# Mutating a minibinder against a Chitinophagaceae VCBS repeat-containing protein

The target was a VCBS repeat-containing protein from a Chitinophagaceae bacterium, possibly a single domain of it.

Target sequence: MIDARLNNNRVKGFSEQRLPESMYELFDFVDDNKQVKQLGRGDYYLIGKRYKISDNTIGLLMFGSDDKISTSSQLFVWDIKAGKIVQTVYLAASYGDEEGFSNAISYLEDVNGDKKMDIVNITCSSDYSSKKKYQVASTIYVFNGQRFIATKQKADLKKYPAQCK

Starting binder: MESEEKKKKRQEKKRKLLYKMLKVLEDEESEPIEELKEFLREMLKSDIDSKAEELKVKFVTLLSSGMPEEVMEKIYKLFKKMVKID

Predicted structure:
Amino acid sequence: MIDARLNNNRVKGFSEQRLPESMYELFDFVDDNKQVKQLGRGDYYLIGKRYKISDNTIGLLMFGSDDKISTSSQLFVWDIKAGKIVQTVYLAASYGDEEGFSNAISYLEDVNGDKKMDIVNITCSSDYSSKKKYQVASTIYVFNGQRFIATKQKADLKKYPAQCK
Amino acid sequence: MESEEKKKKRQEKKRKLLYKMLKVLEDEESEPIEELKEFLREMLKSDIDSKAEELKVKFVTLLSSGMPEEVMEKIYKLFKKMVKID
């Protein structure tokens, strides 16, 4: 399970030391919309686990914090031979204020039997003014050989429970 | 077109930087670091330019290895120098 919630000021599964700002440029890339993406200055980032996605593709986890307002964990998908990032996938996020909260987590495993890593993303949210408890949404991403693509398939929440608290 | 002598001089500068990277890593032992060392040795035996982009990814994967920051910064500086030669 991939998370972005702080527990005793720590994020499980990530480095204790911050990524130096001198290395932020390693994560510059141009997305599919031709937009330049860069790590934000003033934020801090922690490197997590690496994943072999295919023979020419790896994923690298990165935790990011926006000065205590929100936290996220992203998967940076790298084309090995081209030496570039082809995609980022939000795996986890935590945000809350006086009006409500939103918490997303992910499970990284093969869910369709193709022996390739898939992503099961689950979001739990609540509007504190609503009488409803919370809403749970799920997205399953599958790797198509180049990038992760969202499917219409819903997750089995008994197997992949949400984290609503 | 650049001359063959100019091209050879640039390749030799890149080889020297690759040797320096191996030297910085010589006392470091972990599976990701040993993988990088082996990749650097293969670059020295082959066409450096054909593997230069892949080296970037090998370096990035080391960020998860827990390597000391001082070693990481030394390797990163050498990598940046090599990229600028072209």
């Amino acid at each position: 399970m991939i998370d972005a919630r702080l527990n005793n000021n720590r994020v499980k599964g990530f480095s204790e030391q911050r990524l130096p700002e001198s290395m932020y440029e390693l994560f510059d890339f141009v997305d599919d919309n031709k937009q330049v993406k860069q790590l934000g200055r003033g934020d801090y980032y922690l490197i997590g686990k690496r994943y072999k996605i295919s023979d020419n593709t790896i994923g690298l986890l990165m935790f990011g914090s926006d000065d205590k307002i929100s936290t996220s964990s992203q998967l940076f998908v790298w084309d090995i031979k081209a030496g570039k990032i082809v995609q980022t996938v939000y795996l986890a996020a935590s945000y809350g204020d006086e009006e409500g909260f939103s918490n997303a987590i992910s499970y990284l495993e093969d869910v369709n039997g193709d022996k390739k890593m898939d992503i099961v993303n689950i979001t739990c949210s609540s509007d504190y003014s609503s009488k409803k408890k919370y809403q749970v949404a799920s997205t399953i991403y599958v790797f198509n050989g180049q990038r992760f693509i969202a499917t219409k398939q819903k997750a089995d929440l008994k197997k992949y429970p949400a984290q609503c608290k | 077109m650049e001359s063959e002598e100019k091209k050879k001089k640039r390749q030799e500068k890149k080889r020297k930087l690759l040797y320096k990277m191996l030297k910085v890593l010589e006392d470091e032992e972990s599976e990701p670091i040993e993988e990088l060392k082996e990749f650097l040795r293969e670059m020295l035996k082959s066409d450096i330019d054909s593997k230069a982009e892949e080296l970037k990814v090998k370096f990035v994967t080391l960020l998860s290895s827990g390597m000391p920051e001082e070693v990481m910064e030394k390797i990163y500086k050498l990598f940046k120098k090599m990229v600028k030669i072209d």

All structures and effects on binding here were computed from a model's assessment of the interface, and none was measured.

## 1. E54G, V60E, L63K and Y76Q

The first candidate changed four interface residues. On the binder's helix 3, E54 lay against target I80, V60 against target L26 and W78, and L63 against target F27 and I47. On helix 4, Y76 covered target M23, E25 and L26 and hydrogen-bonded to E25.

Introducing these mutations was predicted to lower binding sharply, so the starting design remained the parent sequence. The model could not place the variant reliably. Putting charges at binder positions 60 and 63 was a likely cause, since shedding water to meet a hydrophobic surface is costly, though losing the tyrosine ring may also have mattered.

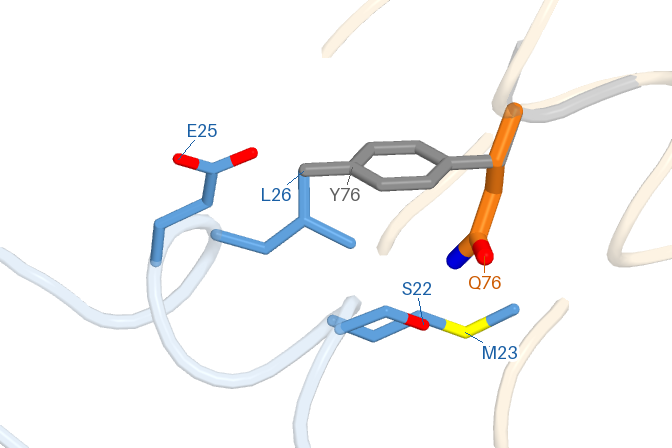
Y76Q, laid onto the earlier design's pose, with the old side chain in gray, the new one in orange and target S22, M23, E25 and L26 in blue. The close-ups each come from a single predicted structure, whose polar contacts are dashed; the description keeps to bonds found in a majority of the models.

## 2. P32I and M72L

Binder P32, in helix 2, had no consistent contact with the target, while M72, in helix 4, rested on target M23.

The P32I/M72L variant showed improved predicted binding and became the parent sequence. I32 just reached target R50, L72 only brushed target M23, and binder T61 lost its hydrogen bond to target R50. These contacts did not explain the gain. Replacing a proline may have steadied helix 2, but neither mutation was tested alone.

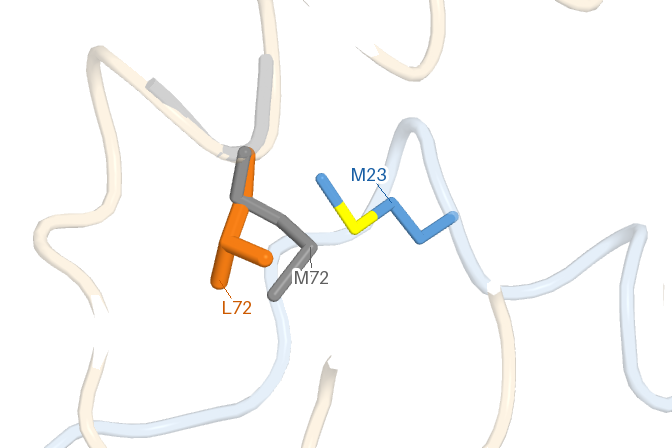
M72L beside target M23.

## 3. T61Q and S64A

In the binder's helix 3, T61 leaned on target R50, and S64 grazed target I47, G48, R50 and L60.

With T61Q and S64A present, the binder's modelled hold on the target stayed about the same, and the parent sequence was kept. Q61 hydrogen-bonded to target R50 and also reached target I58, while A64 kept the serine's light contacts. The added bond apparently bought little, perhaps because ordering a long, flexible side chain offset its value.

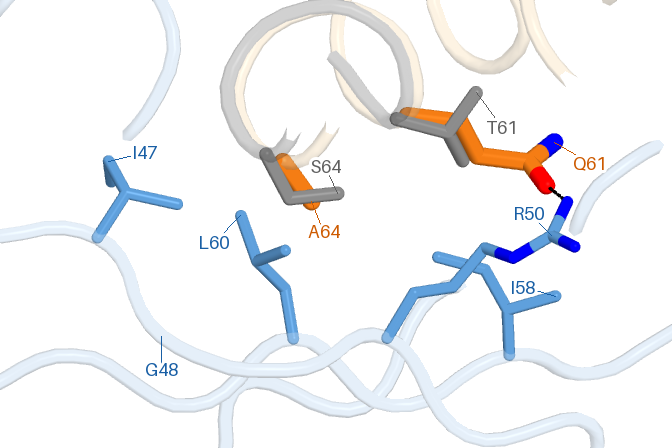
T61Q and S64A with target I47, G48, R50, I58 and L60.

## 4. E53I, E54W, L63Y and K80H

Binder E53 and E54 sat against target loop residues A82 and I80, respectively. L63 met target F27 and I47, and K80, in helix 4, formed a salt bridge with target E25.

According to the prediction, this candidate bound far worse than the parent sequence, and it was dropped. No dependable bound arrangement emerged. The bulky rings at binder positions 54 and 63 might have crowded the interface, and a mostly neutral histidine would be a poor substitute in a salt bridge.

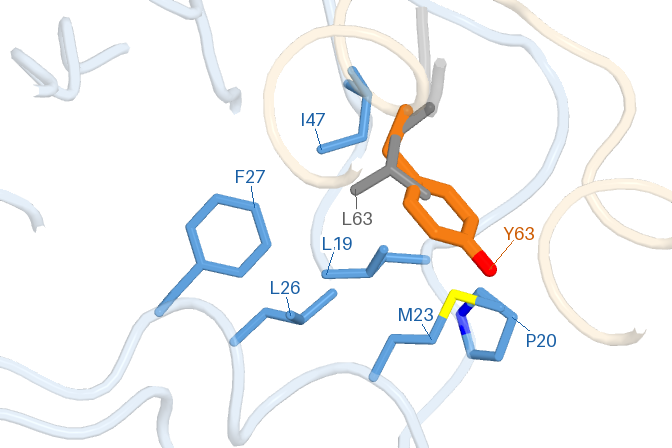
L63Y, laid onto the earlier design's pose, among target L19, P20, M23, L26, F27 and I47.

## 5. E53D, F59Y, L63A and L72I

In the parent sequence, E53 touched target A82, F59 lay across target M23 and L26, L63 met target F27 and I47, and L72 skimmed target M23.

Introducing this set lowered computed binding, and it was not kept. D53 still touched target A82, and I72 sat more firmly on target M23. However, A63 lost target F27, and Y59 retained only a glancing contact with target M23. Reduced hydrophobic coverage probably outweighed the new contacts elsewhere, which included hydrogen bonds to target G83 and Q17.

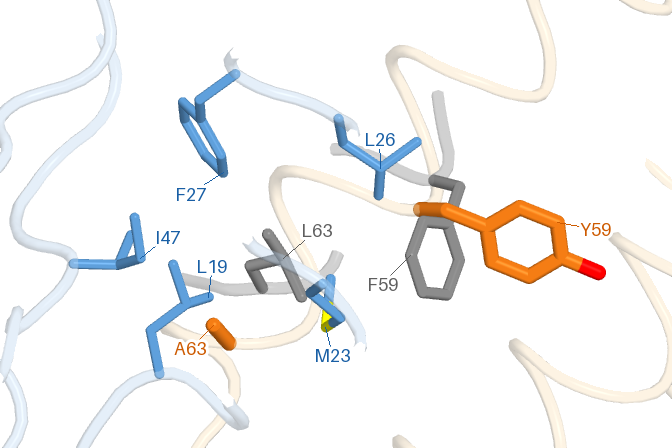
L63A and F59Y with target L19, M23, L26, F27 and I47.

## 6. E54V and L72R

Binder E54 rested against target I80, and L72 made light contact with target M23.

The E54V/L72R variant showed greatly reduced binding in the prediction and was discarded. V54 kept the contact with target I80. R72 hydrogen-bonded to target Q17 instead of touching M23, and binder E69 came away from target P20. A long, charged residue may have suited position 72 poorly, or valine may have weakened helix 3, but the two effects could not be separated.

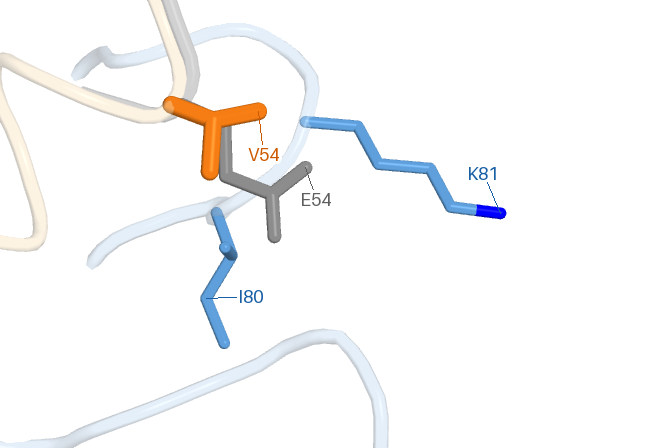
E54V next to target I80 and K81.

## 7. E35N and V60L

Binder E35, in helix 2, formed a salt bridge with target R50, while V60 sat against target W78.

With both mutations present, the binder's grip was expected to loosen greatly, so the parent sequence stayed. N35 had no stable target contact, whereas the new leucine touched target L26 as well as W78. The lost salt bridge was the more obvious suspect, although leucine might also have been too large for its site.

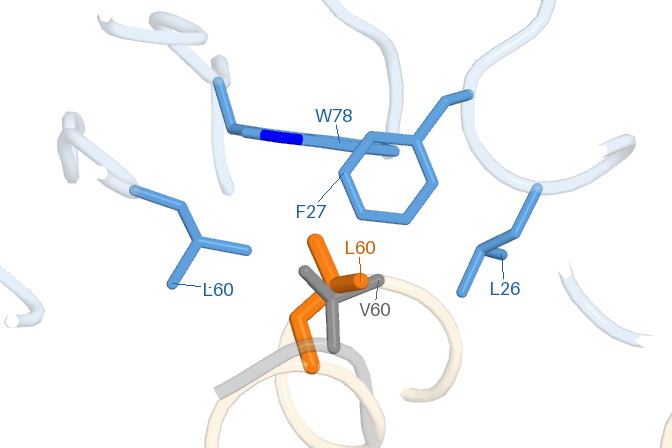
Binder V60L with target L26, F27, L60 and W78.

## 8. E53A and E54A

This candidate shortened the helix 3 glutamates that lay against target A82 and I80.

According to the prediction, it bound about as well as the parent sequence, which was retained. Both alanines preserved those contacts, and binder K56 gained a hydrogen bond to the backbone of target G83. This suggested that the target loop needed neither negative charge, and that a small, helix-friendly side chain was enough.

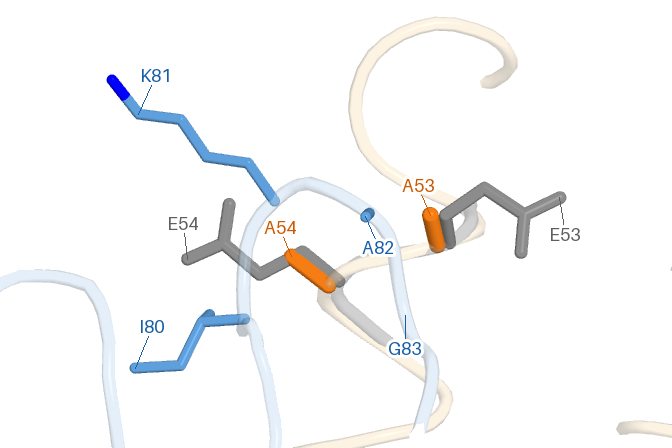
E53A and E54A along target I80, K81, A82 and G83.

## 9. E54Q, K56A, E73Q and K80W

On helix 3, binder E54 touched target I80, and K56 lay along target L26 and W78. On helix 4, E73 contacted target M23, and K80 paired with target E25.

Introducing these four mutations was predicted to cut binding severely, and none was carried forward. The model found no trustworthy placement for the binder. Lysine's hydrocarbon stem can cover hydrophobic residues, so trimming K56 may have uncovered target L26 and W78. K80W also removed a complementary charge.

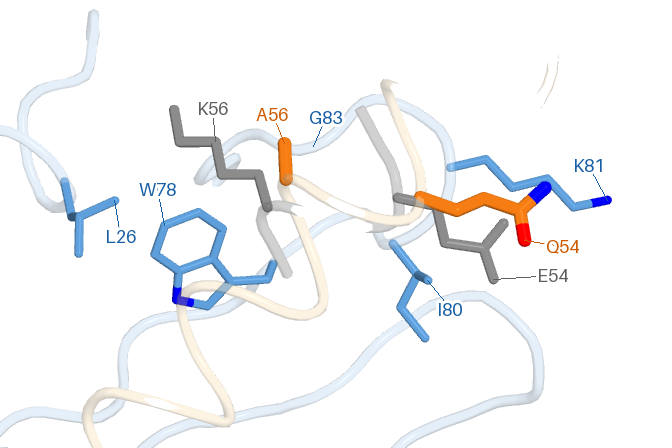
K56A and E54Q, laid onto the earlier design's pose, with target L26, W78, I80, K81 and G83.

## 10. V57I and V60E

Both valines belonged to the binder's helix 3, with V57 nestled against target I58, I80 and G83, and V60 against target W78.

The V57I/V60E variant showed much weaker computed binding and was set aside. Its position on the target was too uncertain to assign contacts. As in candidate 1, a glutamate facing hydrophobic residues was the likely problem, though the extra bulk of I57 could have contributed.

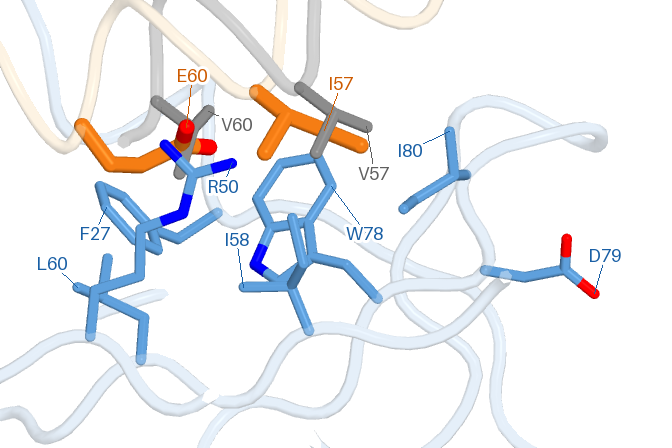
V57I and V60E with target F27, R50, I58, L60, W78, D79 and I80.

## 11. E53G, M67L, V71I and F79Y

Of these binder residues, only E53 consistently touched the target, at A82. M67 sat in a loop, and V71 and F79 in helix 4.

With this set present, the modelled hold tightened, and the candidate became the parent sequence. G53 lightly skirted target I80 through G83, and the neighbouring E54 gained a backbone-to-backbone hydrogen bond with target I80. The backbone of L67 bonded to target Q17, while I71 and Y79 stayed off the interface. Binder V60 also reached target F27, and K56 bonded to the backbone of target G83 as V57 lost contact with it.

Glycine plausibly let helix 3 approach the target loop more closely, but the credit belonged to the set as a whole.

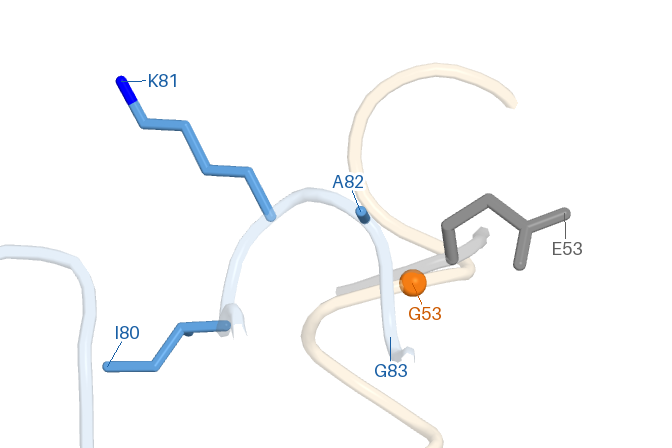
E53G facing target I80, K81, A82 and G83.

## 12. E54L, F59L, L63M and K80P

Binder E54 now both touched target I80 and shared a backbone hydrogen bond with it. F59 covered target M23 and L26, L63 met target F27 and I47, and K80 paired with target E25.

According to the prediction, this variant bound far more weakly than the parent sequence, and it was rejected. The model did not settle on a convincing complex. Proline could have distorted helix 4 besides removing the salt bridge, and the reshaped side chains at 59 and 63 may have fitted poorly despite remaining hydrophobic.

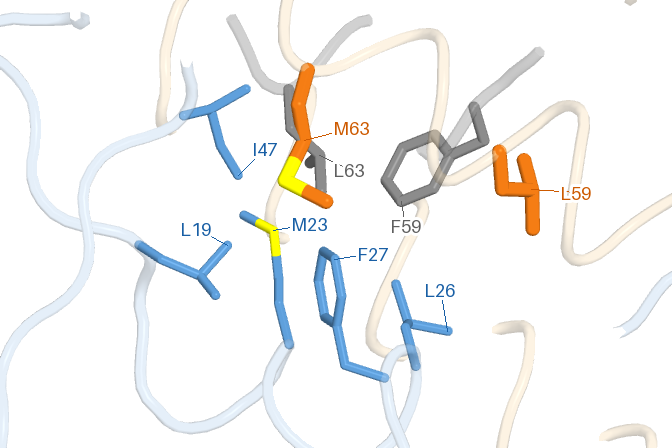
L63M and F59L with target L19, M23, L26, F27 and I47.

## 13. E34N, E38D, I48V and A52I

Binder E34 and E38 lay in helix 2, and I48 and A52 in helix 3. None made a lasting contact with the target.

Introducing these mutations raised predicted binding, and all four passed into the parent sequence. The new residues also stayed clear of the target, and binder K56 lost its hydrogen bond to target G83. The contacts offered no explanation, although an indirect effect on how the helices sat together was possible.

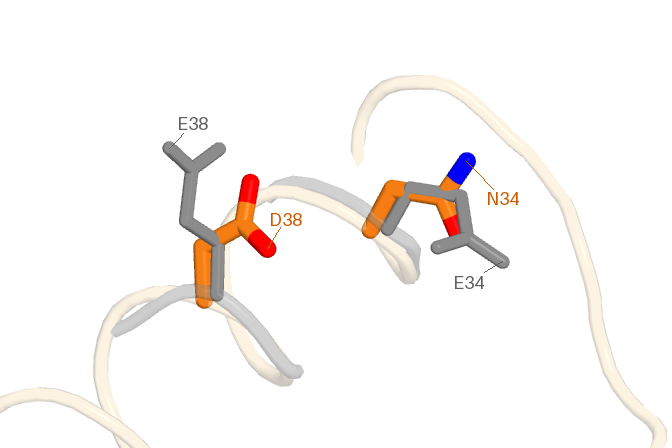
E34N and E38D, with no target residue close enough to be drawn.

## 14. G53A, K56R, L63F and E69S

Binder G53 skirted target I80 through G83, and K56 lay along target L26 and W78. L63 touched target F27 and I47, and E69 rested on target P20.

This variant showed reduced modelled binding and was not adopted. A53 contacted target A82, R56 kept target W78 and bonded to the backbone of target L26, and the S69 backbone bonded to target Q17. F63 spread over target L19, M23, L26 and I47 but left F27.

Despite some gains elsewhere, binder E54 lost its backbone bond to target I80, F59 lost target M23, and V60 lost target F27. The larger side chains may have nudged helix 3 out of its close fit.

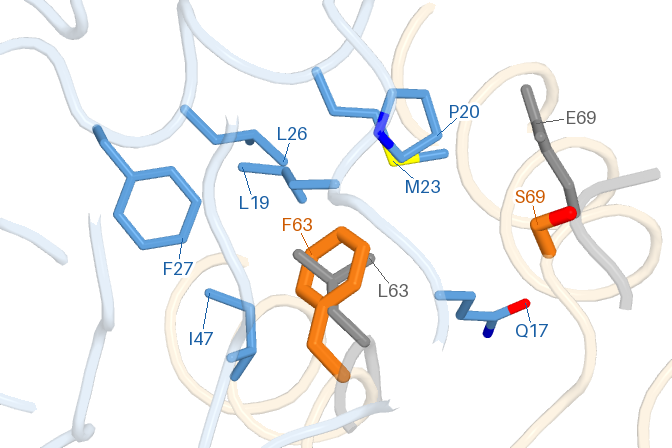
L63F and E69S with target Q17, L19, P20, M23, L26, F27 and I47.

## 15. E31Q, E35L, V57S and E73Y

Binder E31 grazed target R50, with which E35 formed a salt bridge. V57 sat among target I58, W78 and I80, and E73 touched target M23 and hydrogen-bonded to target S22.

With these mutations present, the hold on the target was predicted to loosen drastically, and the parent sequence stood. Q31 and L35 both lost target R50. S57 hydrogen-bonded to target W78 and the I80 backbone but gave up I58, while Y73 lay on target P20 and M23 without bonding to S22. The backbone bond from binder E54 shifted from target I80 to K81. The new polar contacts probably could not repay the lost salt bridge and hydrophobic packing.

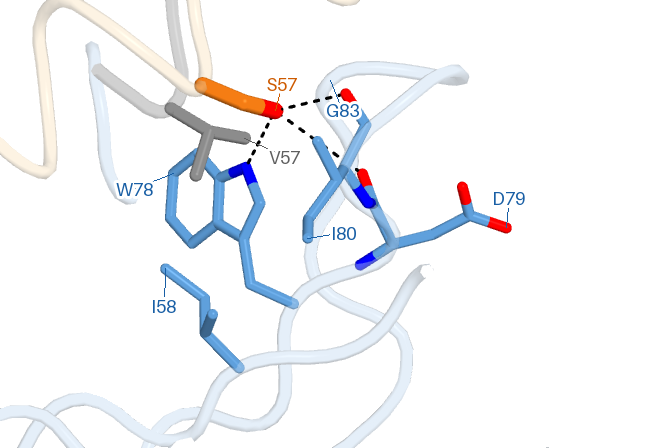
V57S with target I58, W78, D79, I80 and G83.

## The final design and what the target favored

Candidate 13 was the best design, with far better predicted binding than the start. It carried P32I, E34N, E38D, I48V, A52I, E53G, M67L, V71I, M72L and F79Y.

Final sequence: MESEEKKKKRQEKKRKLLYKMLKVLEDEESEIINELKDFLREMLKSDVDSKIGELKVKFVTLLSSGLPEEILEKIYKLYKKMVKID

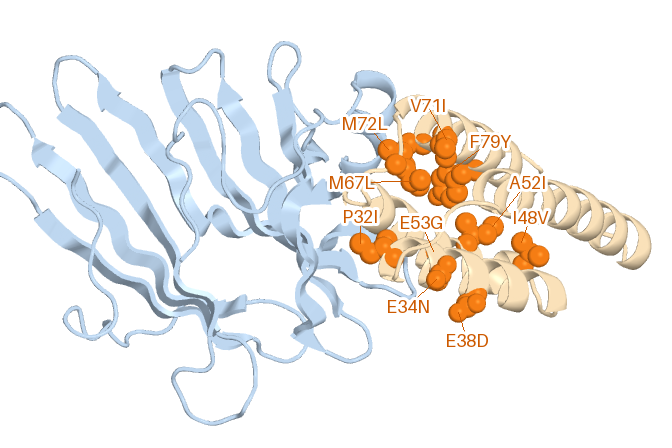
The final complex, with the target in pale blue, the binder in pale orange and side chains that differ from the start as orange spheres.

The predictions favored a closely fitted hydrophobic face on helix 3. Binder V57 and V60 flanked target W78, F59 covered target M23 and L26, L63 met target F27 and I47, and the stem of K56 lay over target L26 and W78. Helix 4 added the ring and hydroxyl of Y76 at target M23, E25 and L26, with E69 on target P20 and E73 bonding to target S22.

Around that core, they favored an acidic residue at binder position 35 opposite target R50. Glycine at 53 accompanied backbone pairing between position 54 and target I80, where the side-chain charge seemed dispensable. The salt bridge from binder K80 to target E25 was absent from the final interface, so it appeared nonessential.

The predictions argued against charges at binder positions 60 and 63, a polar residue at 57, and swapping L63 for either smaller or larger side chains, though each lesson came from grouped mutations. Extra hydrogen bonds were no reliable guide, and the best predicted binders kept both the hydrophobic face and the E35 salt bridge intact.